Side-chain changes in a minibinder against HapK

The surface this binder covers on HapK, a REDY-like protein from Actinomycetes, is mostly helical, with a stretch of strand and some loop alongside. It mixes exposed hydrophobic side chains with several acidic ones. The binder is an 84-residue miniprotein that meets this surface with helix 1, the loop after it, and helix 4.

Target sequence: MTVFAINTFRLRRGVDVQEFARFSADLDRPTCLAHDVVERFEVFLETGEPPRVVEVMGVRDWAEWESLRDTHPSFEPVLARFSELVDTESVSTHLTMTLDDVRKG

Starting binder sequence: MTRKEELIRRLVNVLARGDVQPPKVNPEQAFEAVRRYADIEDLDEARRKLEEYAKEKGMSEKEAERFVRKSMFVIYVYKVALAD

Backbone model:
Amino acid sequence: MTVFAINTFRLRRGVDVQEFARFSADLDRPTCLAHDVVERFEVFLETGEPPRVVEVMGVRDWAEWESLRDTHPSFEPVLARFSELVDTESVSTHLTMTLDDVRKG
Amino acid sequence: MTRKEELIRRLVNVLARGDVQPPKVNPEQAFEAVRRYADIEDLDEARRKLEEYAKEKGMSEKEAERFVRKSMFVIYVYKVALAD
Repeated sequence: MTVFAINTFRLRRGVDVQEFARFSADLDRPTCLAHDVVERFEVFLETGEPPRVVEVMGVRDWAEWESLRDTHPSFEPVLARFSELVDTESVSTHLTMTLDDVRKG
Repeated sequence: MTRKEELIRRLVNVLARGDVQPPKVNPEQAFEAVRRYADIEDLDEARRKLEEYAKEKGMSEKEAERFVRKSMFVIYVYKVALAD
């Protein structure tokens, strides 16, 4: 059953939004989307000030994804870079399912 | 807090925020353990130390497996971050 992780966070003080956008486009999204358990990964910037980043990641199975993320070496530089750009205390994550799946189950 | 400890804290925070299903890893225990063992060069020894830490804290088998796996991953990320 597809699960959608809704992540929100602010960037660290002094970090350029364009630098985060390049990280997202060049490293984070391609690394994650290379695995078929990741069905979608879209990243948005909240309009307004101060801006927040909003990520929507759809995975086929959360346990499979979590195990892969925790063990596959390709994620090591991704998380290292993420920790340089993001105010990690501001990160909020919500696991969700679609309402269609609630009706079926 | 030292620059190394600040890095470890940021990495543990990333892990803790993504750890959204129980049994969740206690982030203060992860920080304490990673701070102690992240500079161990032999990764098998680091894993054994984390396993010992989990036992000392009374973690269940499932809690310990998750704690050790996630804390080892923080150690891997920490070593990558220092290499840069």

Nothing here rests on a binding measurement; the structures and the outcomes are all predictions.

In the starting model, binder helix 1 sets V14 against target L79, F82 and T88, and the binder's loop lays V20 and Q21 over target W62 and L95. On binder helix 4, R66, R69 and K70 face target E66 and D70, while F73, Y76, V77 and V80 follow the target helix around E76. Both chains have an R69, so watch which is meant. Each mutant is compared with its parent, meaning the best design up to that point.

Mutant 1. Following K70R, the complex is predicted to show impaired binding. In the parent, K70 on binder helix 4 forms salt bridges with target E66 and D70 while sitting close to the positive charge of target R69. The mutant cannot be placed on the target with confidence, so there are no new contacts to read. Arginine keeps the charge, which suggests that its bulkier tip fits less well beside the target's arginine. K70 stays.

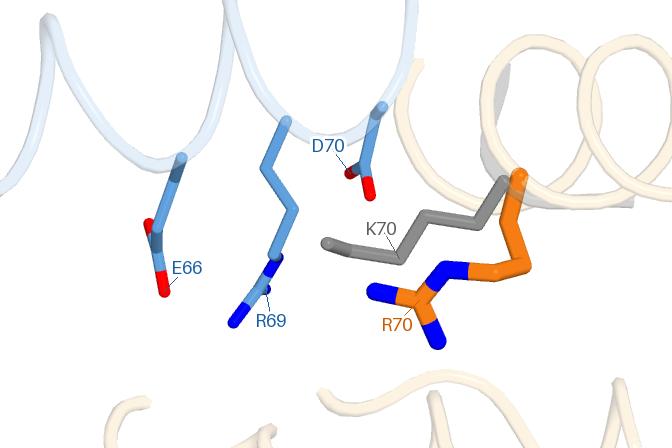
K70R is shown with target E66, R69 and D70, with the old side chain in gray, the new one in orange and the target residues in blue. Only one of the repeated predictions is pictured each time, with dashes for its possible hydrogen bonds; the discussion ignores those that don't recur across predictions.

Mutant 2. Summary for N13R/G18D: a large predicted setback. Both positions are on binder helix 1, where N13 rests against target T88 and G18 just grazes target W62, E66 and R69. No dependable bound arrangement emerges for the mutant. An aspartate in place of glycine could crowd that spot and bring negative charge near target E66, but the mutations arrive together and neither can be blamed alone. The pair is dropped.

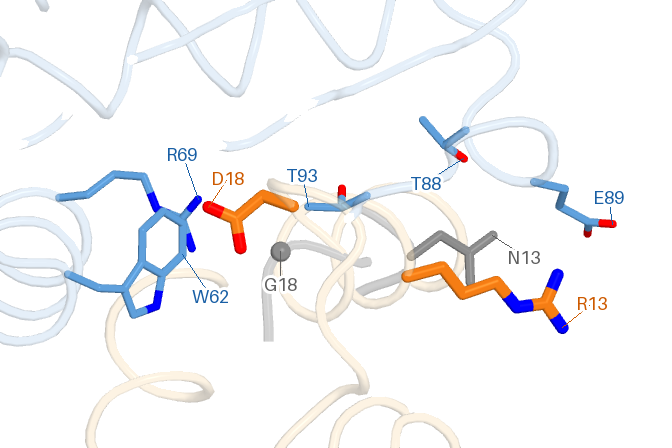
N13R/G18D is overlaid on the parent's pose, with target W62, R69, T88, E89 and T93.

Mutant 3. So here's the deal with V77L: it is predicted to bind the target far worse. V77 on binder helix 4 nestles against target E76, L79 and A80, and with leucine there the model no longer settles on a reliable pose. Both residues are hydrophobic, so the likely problem is shape: leucine reaches farther and may hold the helices apart. The valine is retained.

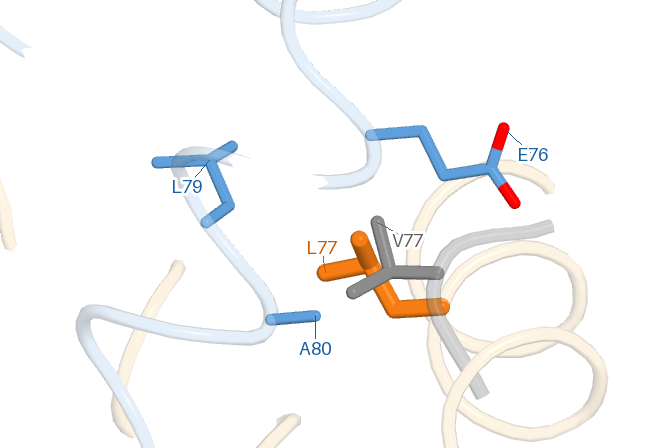
V77L is shown beside target E76, L79 and A80.

Mutant 4. Outcome of R69N: it destabilizes the modelled complex. Binder R69, on helix 4, lies along target D70 and T71 and makes a salt bridge with D70. The shorter, neutral asparagine only brushes that aspartate. Losing both the charge pair and the packing is a plausible cause, and the arginine stays.

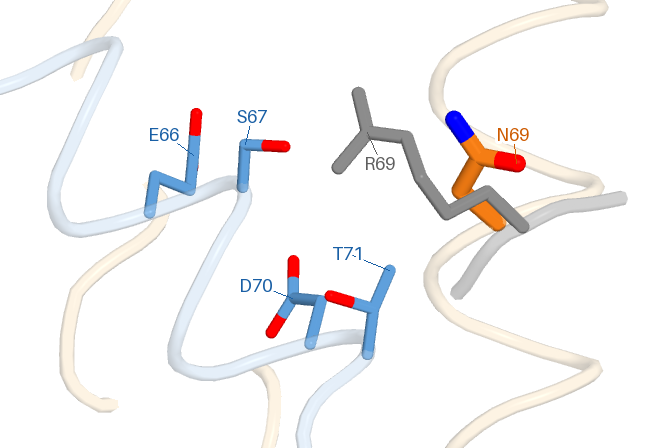
Binder R69N is shown with target E66, S67, D70 and T71.

Mutant 5. There is reason to expect that L11I makes binding to the target stronger. This helix 1 position has only glancing contact with target L79 and S83, whichever residue it holds. Elsewhere, binder V77 stops leaning on target E76, which hardly accounts for a gain. The branched isoleucine might adjust how the helix sits, but the contacts do not explain the result. L11I is carried forward.

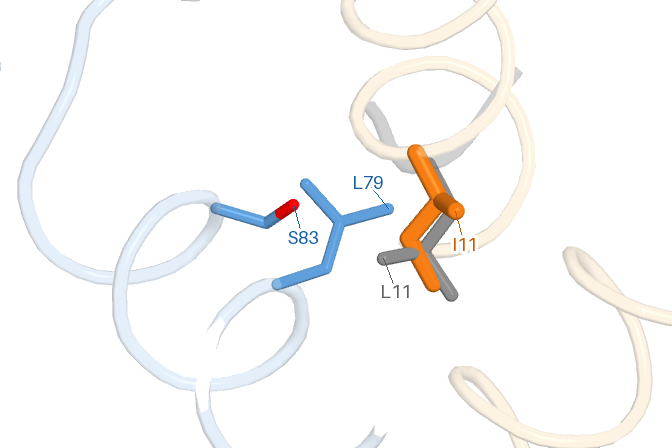
L11I is shown near target L79 and S83.

Mutant 6. Following Y76R, the complex shows greatly improved predicted binding. The tyrosine on binder helix 4 simply rests against target E76. Arginine keeps that contact, adds a salt bridge to the same glutamate, and donates a hydrogen bond to the backbone of target D70. A long, positive side chain seems well matched to this acidic patch. Binder R17 also picks up contact with target E89, and binder F73 with target R69. The parent now carries L11I/Y76R.

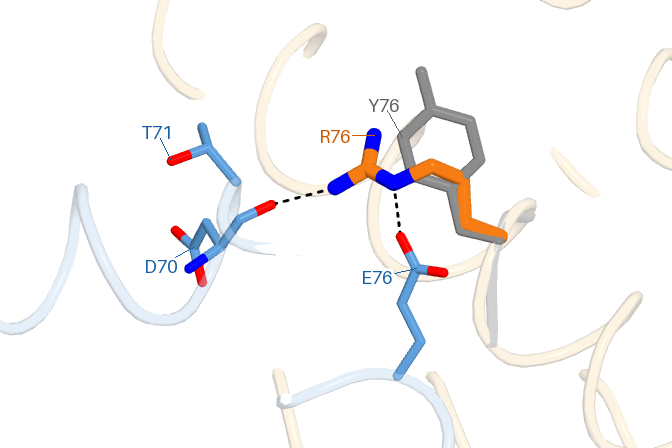
Y76R is shown with target D70, T71 and E76.

Mutant 7. Summary for F73L: a neutral change in the prediction. The ring of F73, on binder helix 4, spreads across target R69, D70, F75, E76 and L79, whereas leucine reaches only D70 and L79. Binder V14 also loses contact with target L79, and binder R69 with target T71. The smaller footprint costs little, so the contacts leucine retains may be the ones that matter. The parent keeps F73.

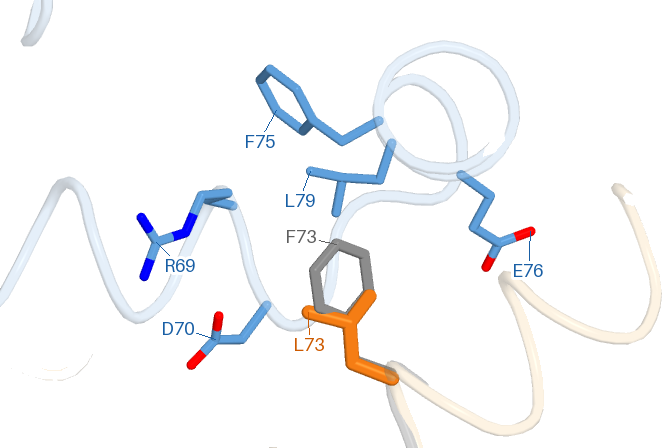
F73L is shown against target R69, D70, F75, E76 and L79.

Mutant 8. Here's the deal with R10E/R76N: it is expected to bind far worse. In the parent, R10 on binder helix 1 hydrogen-bonds with target S83 and T88 and lies against target R12 despite their like charges. The mutant docks differently, with binder E10 hydrogen-bonding to target H94 and touching T96. Binder N76 has none of the arginine's links to target D70 and E76 and merely skims target F44. Charge reversal beside target R12 looks attractive on paper, but its effect cannot be separated from the loss of binder R76. Neither mutation is kept.

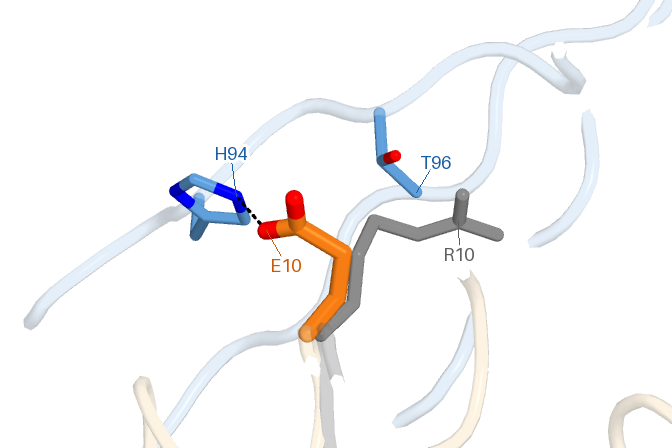
R10E is shown with target H94 and T96, with the parent superimposed on the mutant's pose.

Mutant 9. Outcome of N13R/V20S: the pair is predicted to destabilize the complex. On binder helix 1, R13 gives up the asparagine's hydrogen bond to target T88 and forms a salt bridge with target E89, while binder R17 loses its hold on that glutamate. In the binder loop, V20 covers target W62, T93 and L95, but serine scarcely reaches L95. Uncovering that hydrophobic patch probably costs more than the new salt bridge returns, though the effects are not isolated. The parent stands.

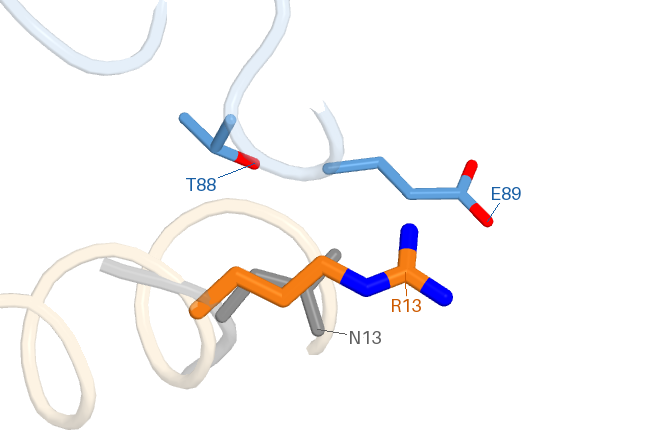
The N13R mutation is shown with target T88 and E89.

Mutant 10. There is reason to expect that N13L/G18H makes binding neither stronger nor weaker. On binder helix 1, leucine cannot make the asparagine's hydrogen bond and hardly meets target T88, while H18 gains contact with target F82. Binder R17 adds a hydrogen bond to the backbone of target V91, and binder R10 loses its backbone bond to target T88. Gains and losses may cancel. Position 18 evidently can accept a larger residue in this setting, but the pair is not carried forward.

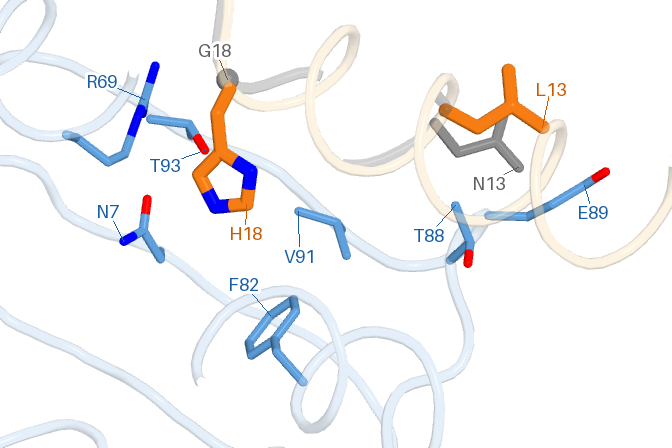
N13L/G18H is shown among target residues including F82, T88, E89 and V91.

Mutant 11. Following L15V/R17A, the modelled complex shows improved binding. On binder helix 1, L15 has no consistent contact with the target, and V15 only lightly touches target L79. A17 gives up the arginine's packing and hydrogen bond with target E89, stays against target V91, and makes a backbone hydrogen bond to target T93. Binder R10 trades its backbone bond to target T88 for packing there. Smaller side chains may let the helix settle closer to the target strand, although neither mutation can take the credit alone. Both join the parent.

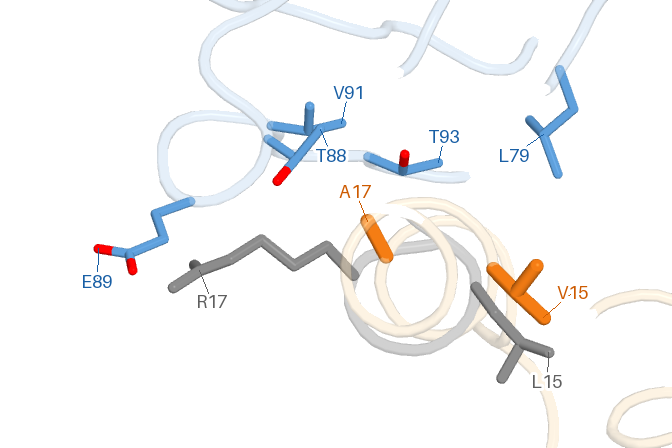
L15V/R17A is shown with target L79, T88, E89, V91 and T93.

Mutant 12. Summary for R76L: a major setback in predicted binding. Leucine at this helix 4 position can supply neither the salt bridge to target E76 nor the hydrogen bond to the backbone of target D70. The mutant's placement is too uncertain to give contacts, but the result suggests that hydrophobic bulk is a poor substitute for those polar links. R76 stays.

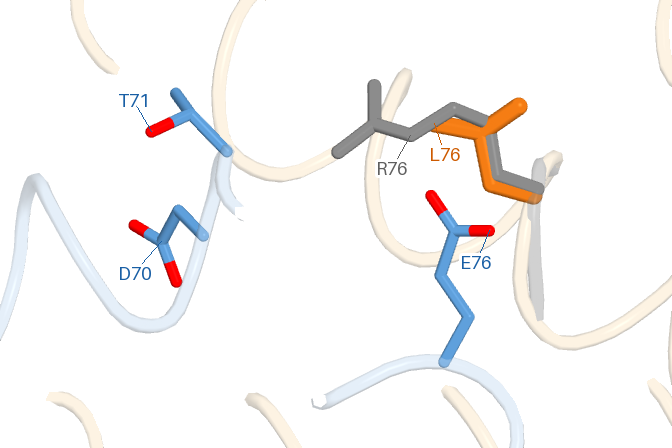
R76L is overlaid on the parent's pose, with target D70, T71 and E76.

Mutant 13. So here's the deal with R66K: it is predicted to bind about the same. Arginine and lysine at this helix 4 position each form a salt bridge with target E66, so the charge appears to matter more than the group carrying it. Binder F73 loses contact with target R69 at no evident cost. The parent keeps R66.

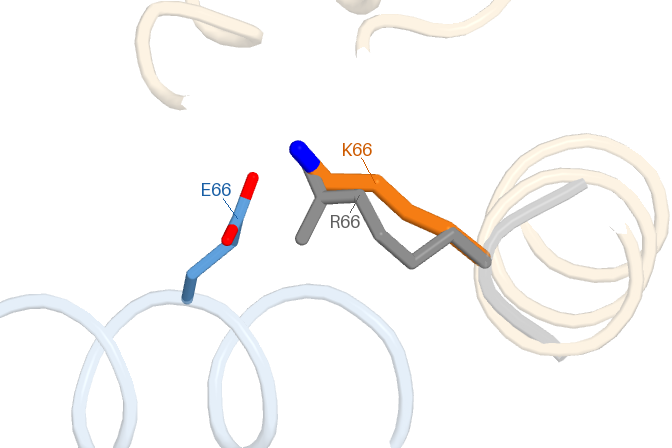
R66K is shown opposite target E66.

Mutant 14. Outcome of R76P: it strongly destabilizes the computed complex. Proline still touches target E76, but the salt bridge and the hydrogen bond to target D70 are gone. Contacts also shift around binder R10 and F73, and binder G18 gains a backbone hydrogen bond to target R69. Proline may distort helix 4, though leucine fares badly here too, so the missing arginine interactions are the simpler shared explanation. The mutation is dropped.

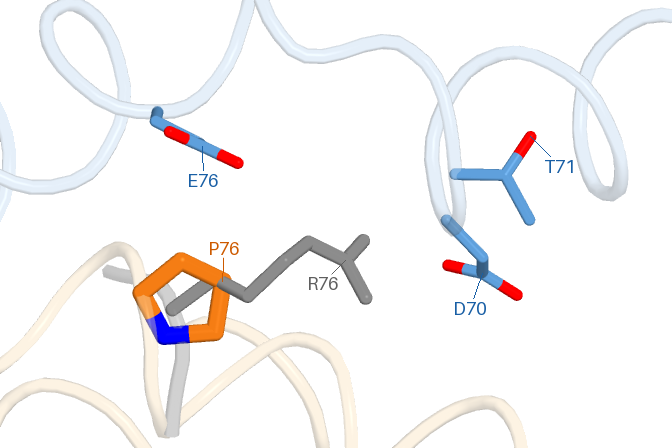
R76P is shown with target D70, T71 and E76.

Mutant 15. There is reason to expect that V14I/F73L leaves binding about where it is. On binder helix 1, I14 keeps the valine's contacts with target F82 and T88 but exchanges L79 for S83. On helix 4, L73 again reaches only target D70 and L79, and binder R69 slips off target T71. Both sites remain hydrophobic, which may be why the pair is tolerated. The parent is unchanged.

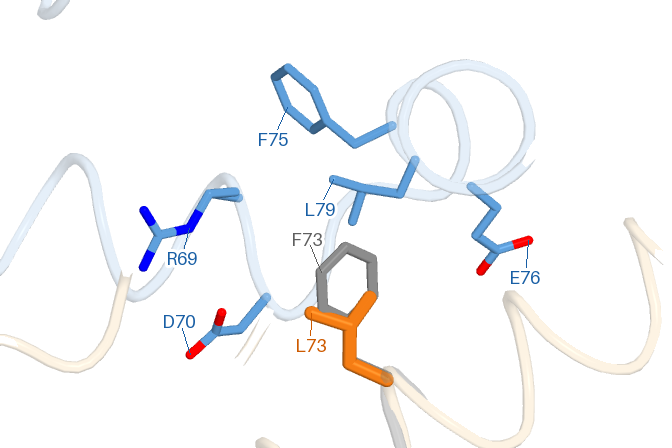
The F73L mutation of this pair is shown with target R69, D70, F75, E76 and L79.

Mutant 16. Following F73L alone, now on the parent that includes L15V/R17A, predicted binding is essentially unchanged. Leucine once more holds target D70 and L79 while letting go of target R69, F75 and E76, and binder R69 loses target T71. Binder V14 shifts from target L79 to S83, so that exchange does not require isoleucine at position 14. The aromatic ring looks dispensable, but removing it brings no gain and F73 stays.

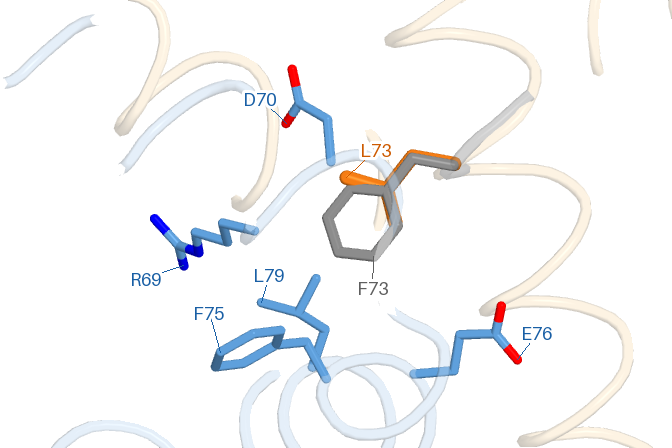
F73L is shown on its own beside target R69, D70, F75, E76 and L79.

Mutant 17. Summary for A81Q: a neutral change, as computed. A81 on binder helix 4 only just reaches target A80. Glutamine lies against that residue and hydrogen-bonds to its backbone and to target S83. Binder R69 gains a salt bridge with target E66, and binder V80 trades target E76 for A80. Hydrogen bonds at an interface rim compete with water, which may be why the added contacts bring no clear benefit. The mutation is not kept.

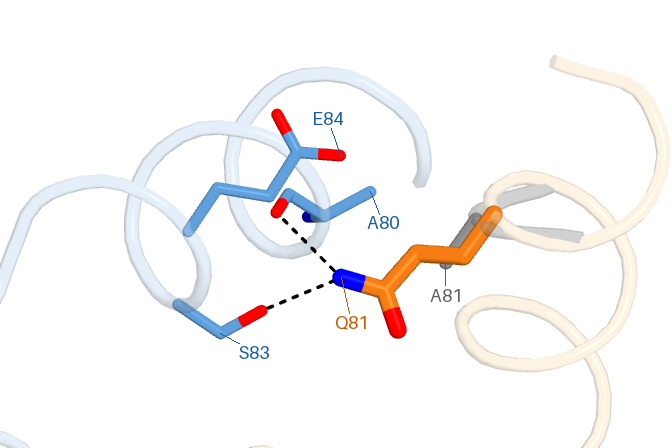
A81Q is shown with target A80, S83 and E84.

The best design overall is mutant 11, which carries L11I/L15V/R17A/Y76R and is predicted to bind far better than the start, with a confidently modelled interface.

Final binder sequence: MTRKEELIRRIVNVVAAGDVQPPKVNPEQAFEAVRRYADIEDLDEARRKLEEYAKEKGMSEKEAERFVRKSMFVIRVYKVALAD

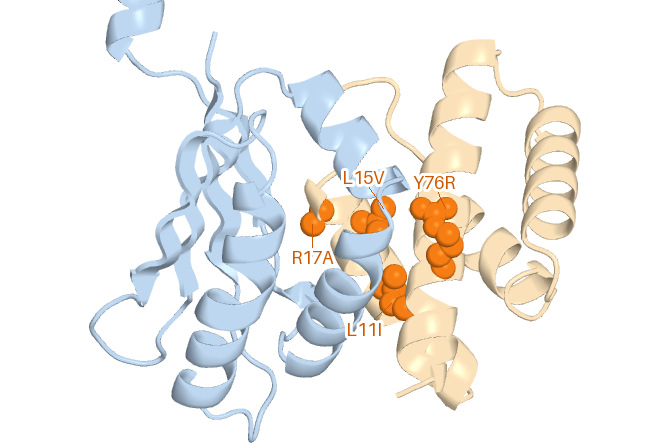
The whole final complex is shown with the target in pale blue, the binder in pale orange and the side chains of L11I/L15V/R17A/Y76R as orange spheres.

So what does this target want? The predictions favor positive side chains on binder helix 4 facing target E66, D70 and E76. The clearest preference is arginine at binder position 76, which does far better than tyrosine, leucine or proline. Binder position 69 prefers arginine to asparagine, 70 prefers lysine to arginine, and 66 takes either basic residue.

Next to these charges, the models favor hydrophobic side chains of the right size: valine at binder position 77, phenylalanine or leucine at 73, and valine or isoleucine at 14. Binder V20 is probably worth keeping over target W62 and L95. On helix 1, the favored set also includes I11 and the V15/A17 pair.

The things to avoid, by these predictions, are removing the arginine at binder position 76 or 69 and assuming that conservative swaps such as V77L and K70R are safe. Aspartate at binder position 18, serine at 20, arginine at 13 and glutamate at 10 also deserve caution, although each appears only alongside another mutation.